Q: What does a binder face on FliJ, a flagellar protein from Streptococcus? Its helices carry acidic and basic side chains close together, with a few aromatic and greasy ones between them. A binder has to pair with the charges without burying any that lack a partner. The target sequence is: MIDQEIWKKRRQLEELEEDYYRSRKKIENEKEECDYRLNDLHRMLEGKHTVASHMLSQIEGDTSMLHYRLNQLATDFSQQMDLAYRKRLDQLETEEIKAKQKYSREYRELDEELTRILAKQRHIQDKRE
The starting antibody has a heavy chain (HC) and a light chain (LC), each numbered sequentially: VH: QVQLQQSDAELVKPGASVKISCKASGYTSTGSRSHWAKQKPEQGLEWIGYINLYSGTTKYNEKFKGKATLTADKSSSTAYMQLNSLTSEDSAVYFCKRAGSTHWGQGTTLTVSS VL: DIQMTQSPASLSVSVGETVTITCRASENVYKFLAWYQQKQGKSPQLLVYAASKLADGVPSRFSGSGSGTQYSLKINSLQSEDFGSYYCQHYSGNPYTFGGGTRLEIK

Co-folded model of the target and the binder:
Amino acid sequence: MIDQEIWKKRRQLEELEEDYYRSRKKIENEKEECDYRLNDLHRMLEGKHTVASHMLSQIEGDTSMLHYRLNQLATDFSQQMDLAYRKRLDQLETEEIKAKQKYSREYRELDEELTRILAKQRHIQDKRE
Amino acid sequence: QVQLQQSDAELVKPGASVKISCKASGYTSTGSRSHWAKQKPEQGLEWIGYINLYSGTTKYNEKFKGKATLTADKSSSTAYMQLNSLTSEDSAVYFCKRAGSTHWGQGTTLTVSS
Amino acid sequence: DIQMTQSPASLSVSVGETVTITCRASENVYKFLAWYQQKQGKSPQLLVYAASKLADGVPSRFSGSGSGTQYSLKINSLQSEDFGSYYCQHYSGNPYTFGGGTRLEIK
């Protein structure tokens, strides 16, 4: 009965460590995917900007104000993409901190209970002397 | 058009420190995280760590803690790596990479020689 | 640390052939795996991330596959510009580690 309780607590600690390890790996992957997605979005913006700029250059007359407005629109959109990206990374970094805090608390709780059970086992063994 | 420009090659004596820079130029945005890697001749690549230029968050390969210190200047989009207490084992080419980019910086050759 | 074992270490092939490079991780890396190409005297360049996603500008003759501990990079109809060194890297945990590399040479 005591041996079964020890085994159960050790398995719970093992499962907690495995879950935390998987959570850390998932968060790191989401950071990498976030980075690649931003790069893809900026490349798409540059492509659209290039096409639109080319179309403006085909219009007769002075198009300098239209080019200025196009460049301003592209800059504004780029800044919004960068802001959204930074917010997502901040969220992931916050999730990482919270996951570590949750793991540390739960690990301590299980380890303290296991320590109490092991102390009880030693007391029983001492009586058998 | 986006380029990662690293600082020039360094020739230094054992025990010295160096600071390698990596600046993103051009408008095309790169990720906020700058990774660093080491490549010795006839050896493979080793990941050193990364820094998030905006939050200041760092992650290090344990092997390089105490050897490398990553810092950044987000206003200039420049990442820095300082290498301390240099020995001949630190002689290598050091690369930076902004996360999400398909291209790395051109590399910075460090030679530690007495 | 997760060890990445890459094979073969070198390979001599002709233009137009199909090659496969493999990478074995010492533990599950959950498809958090990238492939890089490095030509002589140049910096590495990303080919594949997330085990199978091609990076921007990478020709479709490149493909990545795998899961768990076993991953592969396949190059169909090899071109002259494909010769150089290839590295796998996991980003599944700290530290990220690279395979030992594969030198792809003209036969």
């Amino acid at each position: 009965m005591i041996d079964q309780e020890i085994w159960k607590k050790r398995r719970q600690l093992e499962e907690l460590e495995e879950d935390y390890y998987r959570s850390r790996k998932k968060i790191e992957n989401e950071k990498e995917e976030c980075d690649y997605r931003l790069n893809d979005l900026h490349r798409m913006l540059e492509g659209k900007h290039t096409v639109a700029s080319h179309m403006l250059s085909q219009i007769e007359g002075d198009t300098s104000m239209l080019h200025y407005r196009l460049n301003q629109l592209a800059t504004d959109f780029s800044q919004q993409m960068d802001l959204a990206y930074r917010k997502r990374l901040d969220q992931l970094e916050t999730e990482e901190i919270k996951a570590k805090q949750k793991y540390s608390r739960e690990y301590r709780e299980l380890d303290e209970e296991l320590t109490r059970i092991l102390a009880k086992q030693r007391h029983i063994q001492d009586k058998r002397e | 058009q986006v380029q990662l420009q690293q600082s020039d090659a360094e020739l230094v004596k054992p025990g010295a420190s160096v600071k390698i820079s990596c600046k993103a130029s051009g408008y095309t945005s790169t990720g906020s995280r700058s990774h660093w890697a080491k490549q010795k001749p006839e050896q493979g690549l080793e990941w050193i760590g990364y820094i998030n230029l905006y939050s200041g968050t760092t992650k290090y390969n344990e092997k390089f803690k105490g050897k490398a210190t990553l810092t950044a200047d987000k206003s200039s989009s420049t990442a820095y790596m300082q290498l301390n207490s240099l020995t001949s084992e630190d002689s290598a080419v050091y690369f930076c990479k902004r996360a999400g980019s398909t291209h790395w910086g051109q590399g910075t050759t460090l030679t530690v020689s007495s | 640390d997760i060890q990445m074992t890459q094979s073969p270490a070198s390979l001599s092939v002709s233009v137009g052939e199909t090659v496969t490079i493999t990478c074995r991780a010492s533990e599950n890396v959950y498809k958090f795996l990238a492939w890089y190409q490095q030509k002589q005297g140049k910096s590495p360049q990303l080919l594949v991330y997330a085990a199978s996603k091609l990076a921007d500008g990478v020709p479709s003759r490149f493909s990545g596959s795998g899961s768990g501990t076993q991953y592969s990079l396949k190059i169909n109809s090899l071109q002259s510009e494909d010769f150089g060194s290839y590295y796998c890297q996991h980003y599944s945990g700290n530290p990220y580690t690279f395979g030992g590399g594969t030198r792809l040479e003209i036969k």
How are changes to it judged?

A: By computation alone. Nothing is measured in a laboratory; the structures are modelled, and each effect is called from the interface score that a structure prediction model gives. Each mutant is compared with the parent sequence, meaning the best design so far.

Q: Take HC Arg33 in CDR-H1. What does R33H do?

A: The mutant is inferior by the score, so the parent sequence stays. There, HC Arg33 forms salt bridges with target Glu28, Glu32 and Asp35 and packs against Lys31. With His33, the model settles on no reliable pose. Charge is a likely reason: histidine is mostly neutral at physiological pH, a weak partner for three acids.

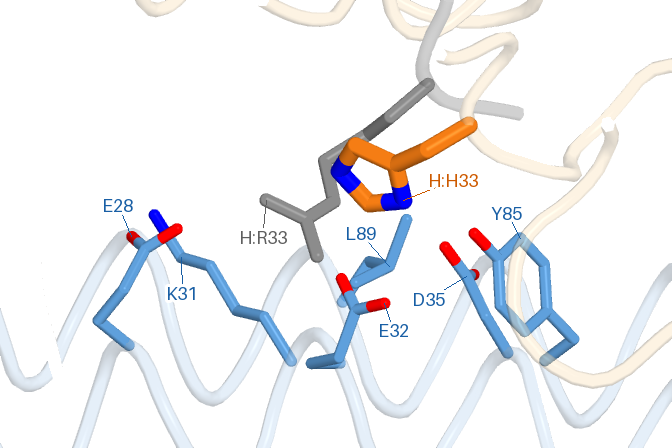
HC R33H, with the old side chain in gray, the new one in orange and target residues Glu28, Lys31, Glu32 and Asp35 in blue. Here and below, any dashes link polar atoms that lie close in one sampled model; a bond that most other predictions lack is treated as absent in the text.

Q: And G31R, also in CDR-H1?

A: The predicted effect is strongly negative, and the parent sequence is kept. HC Gly31 makes only slight contact with target Leu38 and Tyr85. The Arg31 mutant has no trustworthy pose, so the contacts don't explain the drop.

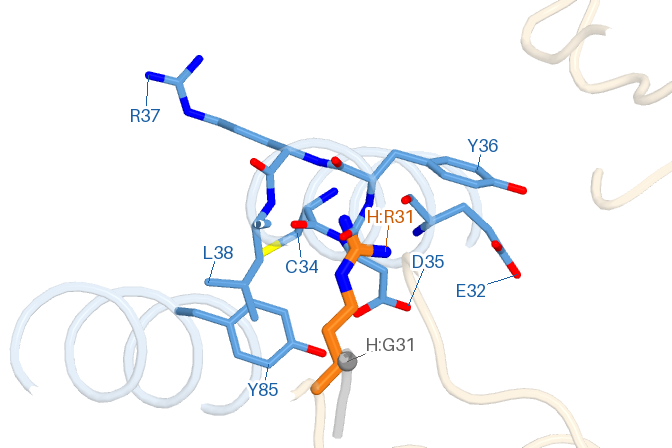
HC G31R laid onto the earlier design's pose, near target Asp35, Leu38 and Tyr85.

Q: What if HC R33S is combined with LC Y96I in CDR-L3?

A: The pair is predicted to be severely damaging and is dropped. In the parent sequence, HC Arg33 bridges the same three acids, while LC Tyr96 hydrogen-bonds to target Glu28. The mutant's pose is too uncertain to read. Serine lacks arginine's charge and isoleucine lacks tyrosine's hydroxyl, so the acids probably lose partners, but the pair can't show which loss matters more.

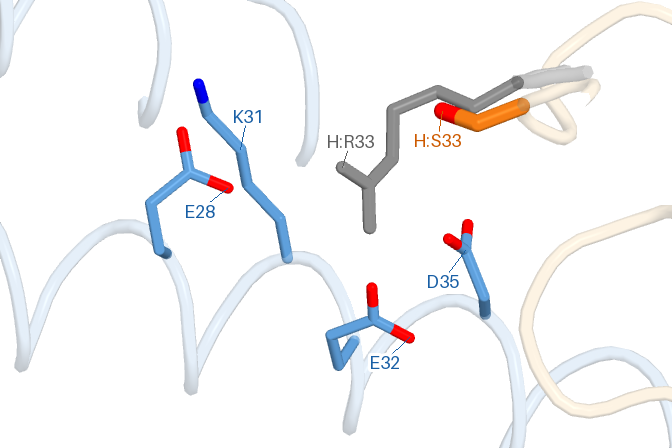
HC R33S laid onto the earlier design's pose, with target Glu28, Lys31, Glu32 and Asp35.

Q: Next come two greasy substitutions in the heavy chain, S32L in CDR-H1 and A99F in CDR-H3.

A: Together they are predicted to destabilize the complex greatly, so neither is kept. HC Ser32 packs on target Tyr85 and hydrogen-bonds to it through its own backbone; HC Ala99 packs on Asp35. No dependable pose replaces these contacts. Phenylalanine is much larger than alanine and may crowd the spot beside Asp35, though the two substitutions aren't separated here.

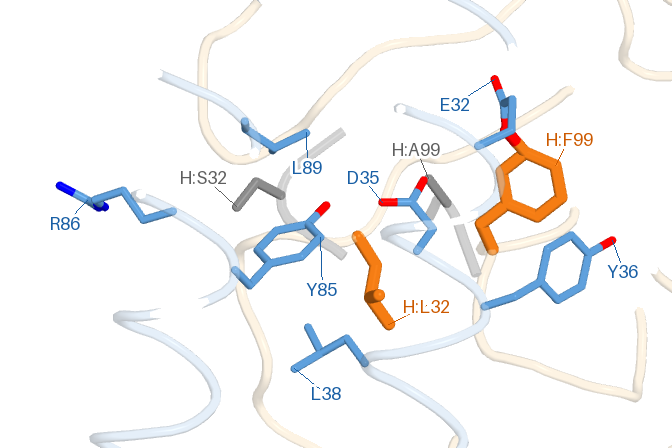
HC S32L and A99F, with target Asp35, Tyr36, Tyr85 and Leu89.

Q: Does an aromatic serve at HC 33? The mutant carries R33Y with G31N.

A: It is far inferior by the score, and the parent sequence stands. HC Arg33's salt bridges and Gly31's light touches give way to a pose the model can't pin down. Tyrosine can hydrogen-bond but carries no positive charge, which may be why it can't stand in for arginine; the part played by Asn31 is unknown.

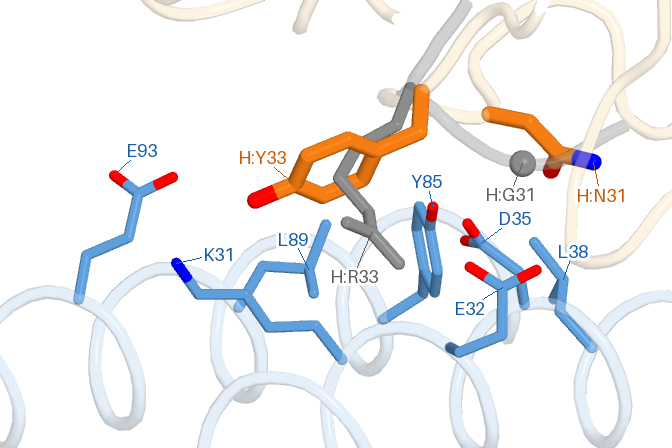
HC R33Y and G31N, with target Lys31, Glu32, Asp35, Leu38 and Tyr85.

Q: Now HC G31R returns, this time with LC S92N in CDR-L3.

A: The predicted effect is positive, and this mutant becomes the parent sequence. HC Arg31 now packs on target Leu38 and hydrogen-bonds to Asn39. LC residue 92 exchanges a hydrogen bond with Lys25 for one with Asn29. HC Tyr50 also gains packing on Glu28, while HC Ser29 loses its contacts with His42 and Asp82. Asparagine's amide may suit the polar Asn29, but the credit belongs to the pair: why Arg31 fails without Asn92 isn't clear from the contacts.

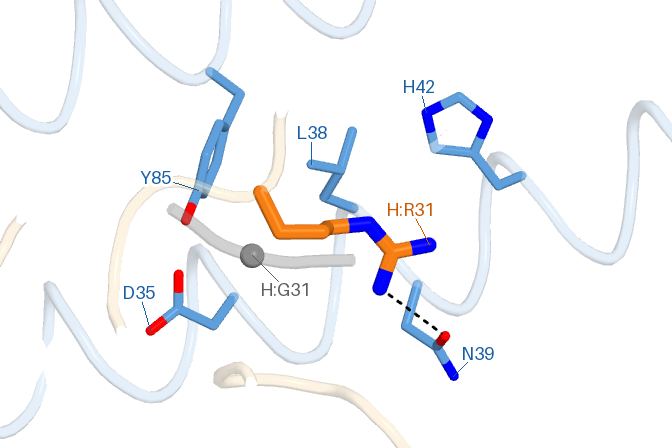
HC G31R, with target Asp35, Leu38, Asn39, His42 and Tyr85.

Q: What does G100W do in CDR-H3?

A: It is predicted to be highly damaging, so the glycine stays. HC Gly100 lies lightly against target Asp35, Tyr36 and Asn39, and the Trp100 mutant yields no firm pose. The likely problem is size, since tryptophan needs far more room than glycine.

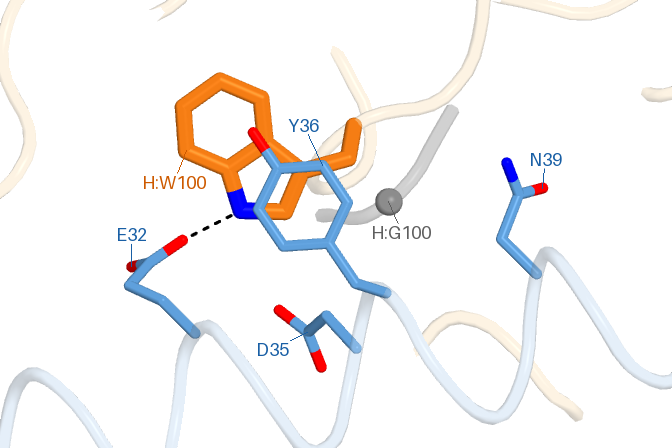
HC G100W, with target Glu32, Asp35, Tyr36 and Asn39.

Q: In CDR-L1, LC F32R replaces an aromatic with a charge. How does it fare?

A: It is predicted to stabilize the complex, and it is carried forward. LC Phe32 packs on target Asn29 and Glu33; Arg32 still packs on Asn29 and forms a salt bridge with Glu33. Opposite charges probably suit this acidic spot better than a greasy ring does. As the only substitution in the mutant, it earns the credit.

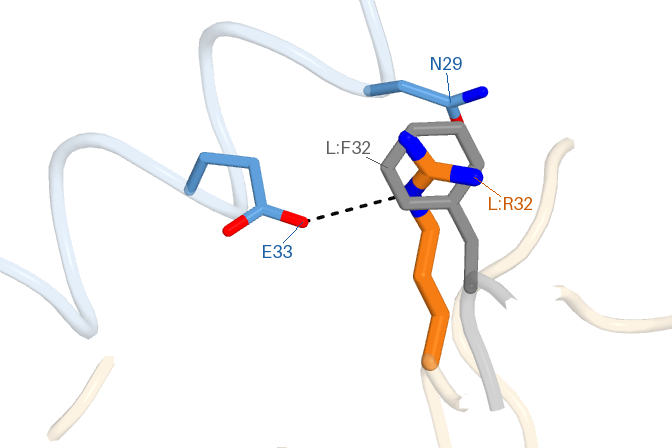
LC F32R, with target Asn29 and Glu33.

Q: Consider two larger side chains in the heavy chain: S32I in CDR-H1 and Y54W in CDR-H2.

A: The pair is tolerated, with no clear change in score, and the parent sequence is retained. HC Ile32 packs on target Tyr85 and Leu89, whereas Ser32 has a backbone hydrogen bond to Tyr85. Trp54 packs on Arg86, as Tyr54 does. Elsewhere, HC Arg31 loses its hydrogen bond to the backbone of Asp35, so gains and losses may offset each other.

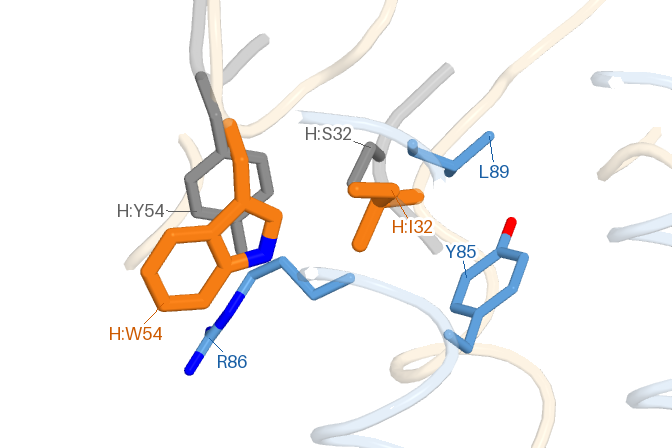
HC S32I and Y54W, with target Tyr85, Arg86 and Leu89.

Q: And HC Y54W together with G100W?

A: The predicted effect is strongly negative, and the mutant is set aside. In the parent sequence, HC Tyr54 packs on target Arg86 and Gly100 hydrogen-bonds to Asn39 through its backbone. Neither contact can be traced in the mutant, which lacks a credible pose. Trp54 is tolerated beside Ile32, so the bulk of Trp100 is the likelier culprit.

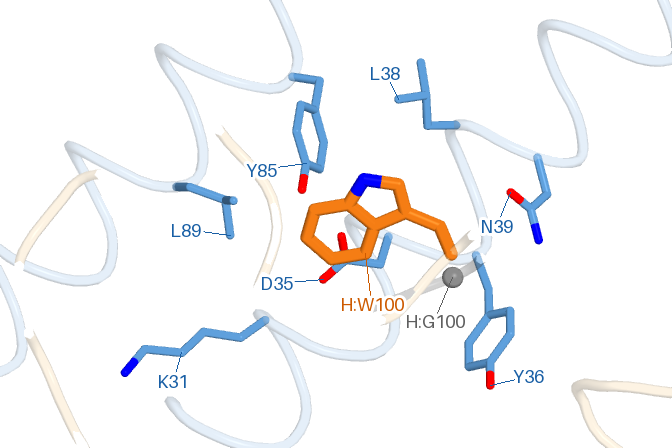
HC G100W laid onto the earlier design's pose, with target Asp35, Tyr36, Asn39 and Tyr85.

Q: Then what of G100W alone in this parent sequence?

A: Alone, it is still far inferior by the score, and Gly100 remains. The backbone hydrogen bond to target Asn39 has no readable successor. Trp100 is therefore enough to cause a large predicted loss, again plausibly through its size.

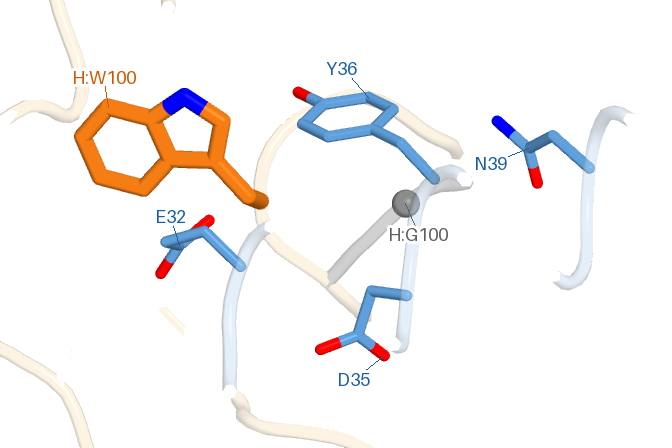
HC G100W laid onto the earlier design's pose, with target Glu32, Asp35, Tyr36 and Asn39.

Q: Try HC S101P in CDR-H3 with LC Y96R in CDR-L3.

A: The pair is predicted to be advantageous and forms the new parent sequence. HC Ser101 has no steady target contact, while Pro101 packs on Tyr36 and Asn39. LC Tyr96 hydrogen-bonds to Glu28 and Glu32; Arg96 forms a salt bridge with Glu32. HC Lys59 loses its salt bridge with Glu28, but HC Arg33 gains one there. A positive charge plausibly suits these acids, though the two substitutions share the credit.

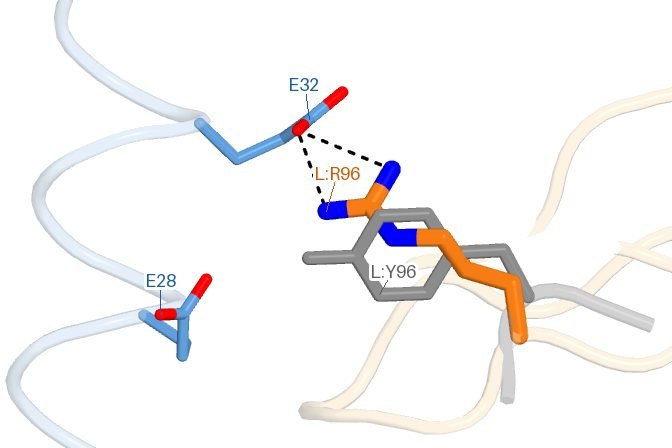
LC Y96R, with target Glu28 and Glu32.

Q: What about HC Y54F with LC Y49R, the latter in the framework?

A: The score stays about level, so the parent sequence is unchanged. HC Phe54 still packs on target Arg86 but loses tyrosine's hydrogen bond to it. LC Arg49 keeps the packing on Tyr36 and adds a salt bridge with Asp40. The lost hydrogen bond may cancel the gained charge pair.

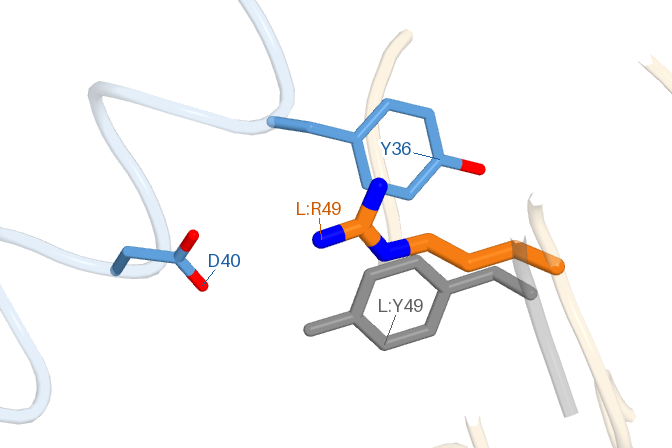
LC Y49R, with target Tyr36 and Asp40.

Q: Does HC G100W behave differently now that Pro101 is next to it?

A: No, it is again predicted to destabilize the complex greatly, and it is rejected. This time the contacts can be read: HC Trp100 packs on target Tyr36, but HC Arg31 shifts to His42 and gives up its hydrogen bond to the backbone of Asp35, and HC Thr30 no longer packs on Asp82. The bulky ring may gain its own contact at its neighbors' expense.

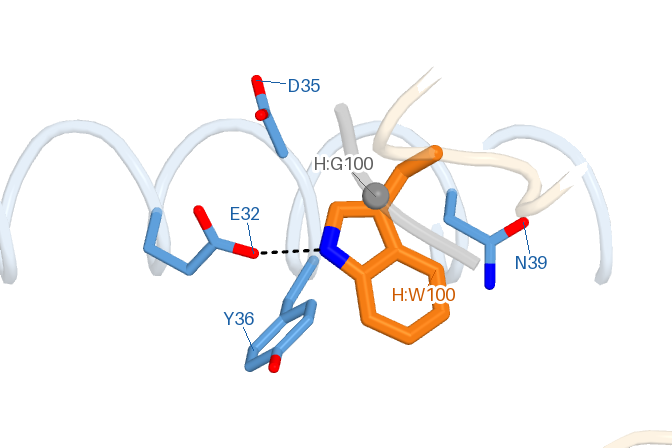
HC G100W, with target Glu32, Asp35, Tyr36 and Asn39.

Q: And HC T30S with S32R, both in CDR-H1?

A: Both are tolerated together, with a roughly neutral effect, and the parent sequence holds. HC Thr30 packs on target Asp82, whereas Ser30 makes no steady contact. Arg32 packs on Tyr85 in place of Ser32's backbone hydrogen bond. The new packing may make up for the lost one.

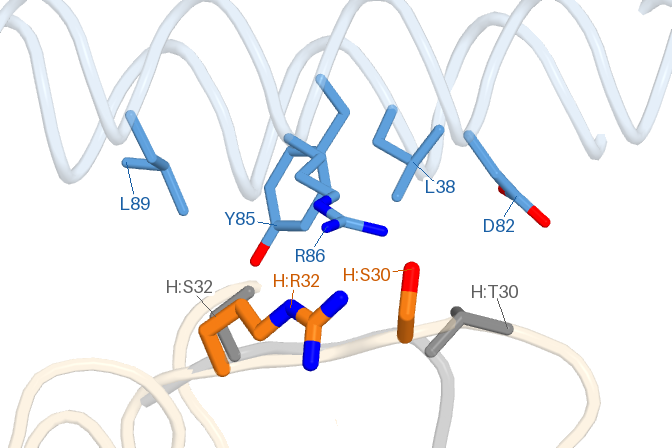
HC S32R and T30S, with target Asp82, Tyr85, Arg86 and Leu89.

Q: Which sequence is best overall?

A: The one carrying HC G31R and S101P with LC F32R, S92N and Y96R. It is predicted to be far superior to the starting antibody: VH: QVQLQQSDAELVKPGASVKISCKASGYTSTRSRSHWAKQKPEQGLEWIGYINLYSGTTKYNEKFKGKATLTADKSSSTAYMQLNSLTSEDSAVYFCKRAGPTHWGQGTTLTVSS VL: DIQMTQSPASLSVSVGETVTITCRASENVYKRLAWYQQKQGKSPQLLVYAASKLADGVPSRFSGSGSGTQYSLKINSLQSEDFGSYYCQHYNGNPRTFGGGTRLEIK

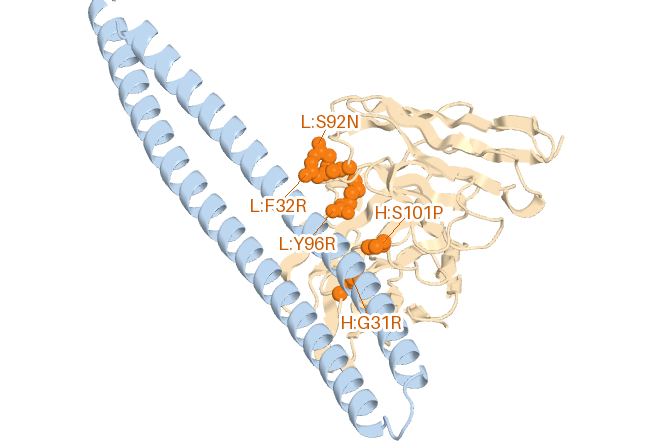
The whole final complex, with the target in pale blue, the binder in pale orange and the changed side chains as orange spheres.

Q: So what does this target want from a binder?

A: The predictions favor positive charge opposite its acids. HC Arg33 is the clearest case: histidine alone scores worse, and the mutants with serine or tyrosine there do much worse. LC Arg32 helps by itself, though in the final model it packs on target Asn29 and the salt bridge with Glu33 no longer appears. LC Arg96 pairs with Glu32, but its benefit is tied to HC Pro101.

Polar and aromatic side chains matter too. LC Asn92 reaches Asn29, and HC Arg31 is favored only alongside it. HC 54 keeps an aromatic against Arg86, and tyrosine, phenylalanine and tryptophan all appear acceptable. HC 32 is permissive, since isoleucine and arginine are both tolerated in pairs. HC Tyr50, Asn52, Ser55 and Thr57 hydrogen-bond to glutamates in the final model, but they are never varied.

What to avoid is a neutral residue at HC 33 and tryptophan at HC 100, which fails in every parent sequence tried. Phenylalanine at HC 99 is suspect but not proven harmful. Whether any of these antibodies really binds remains unknown.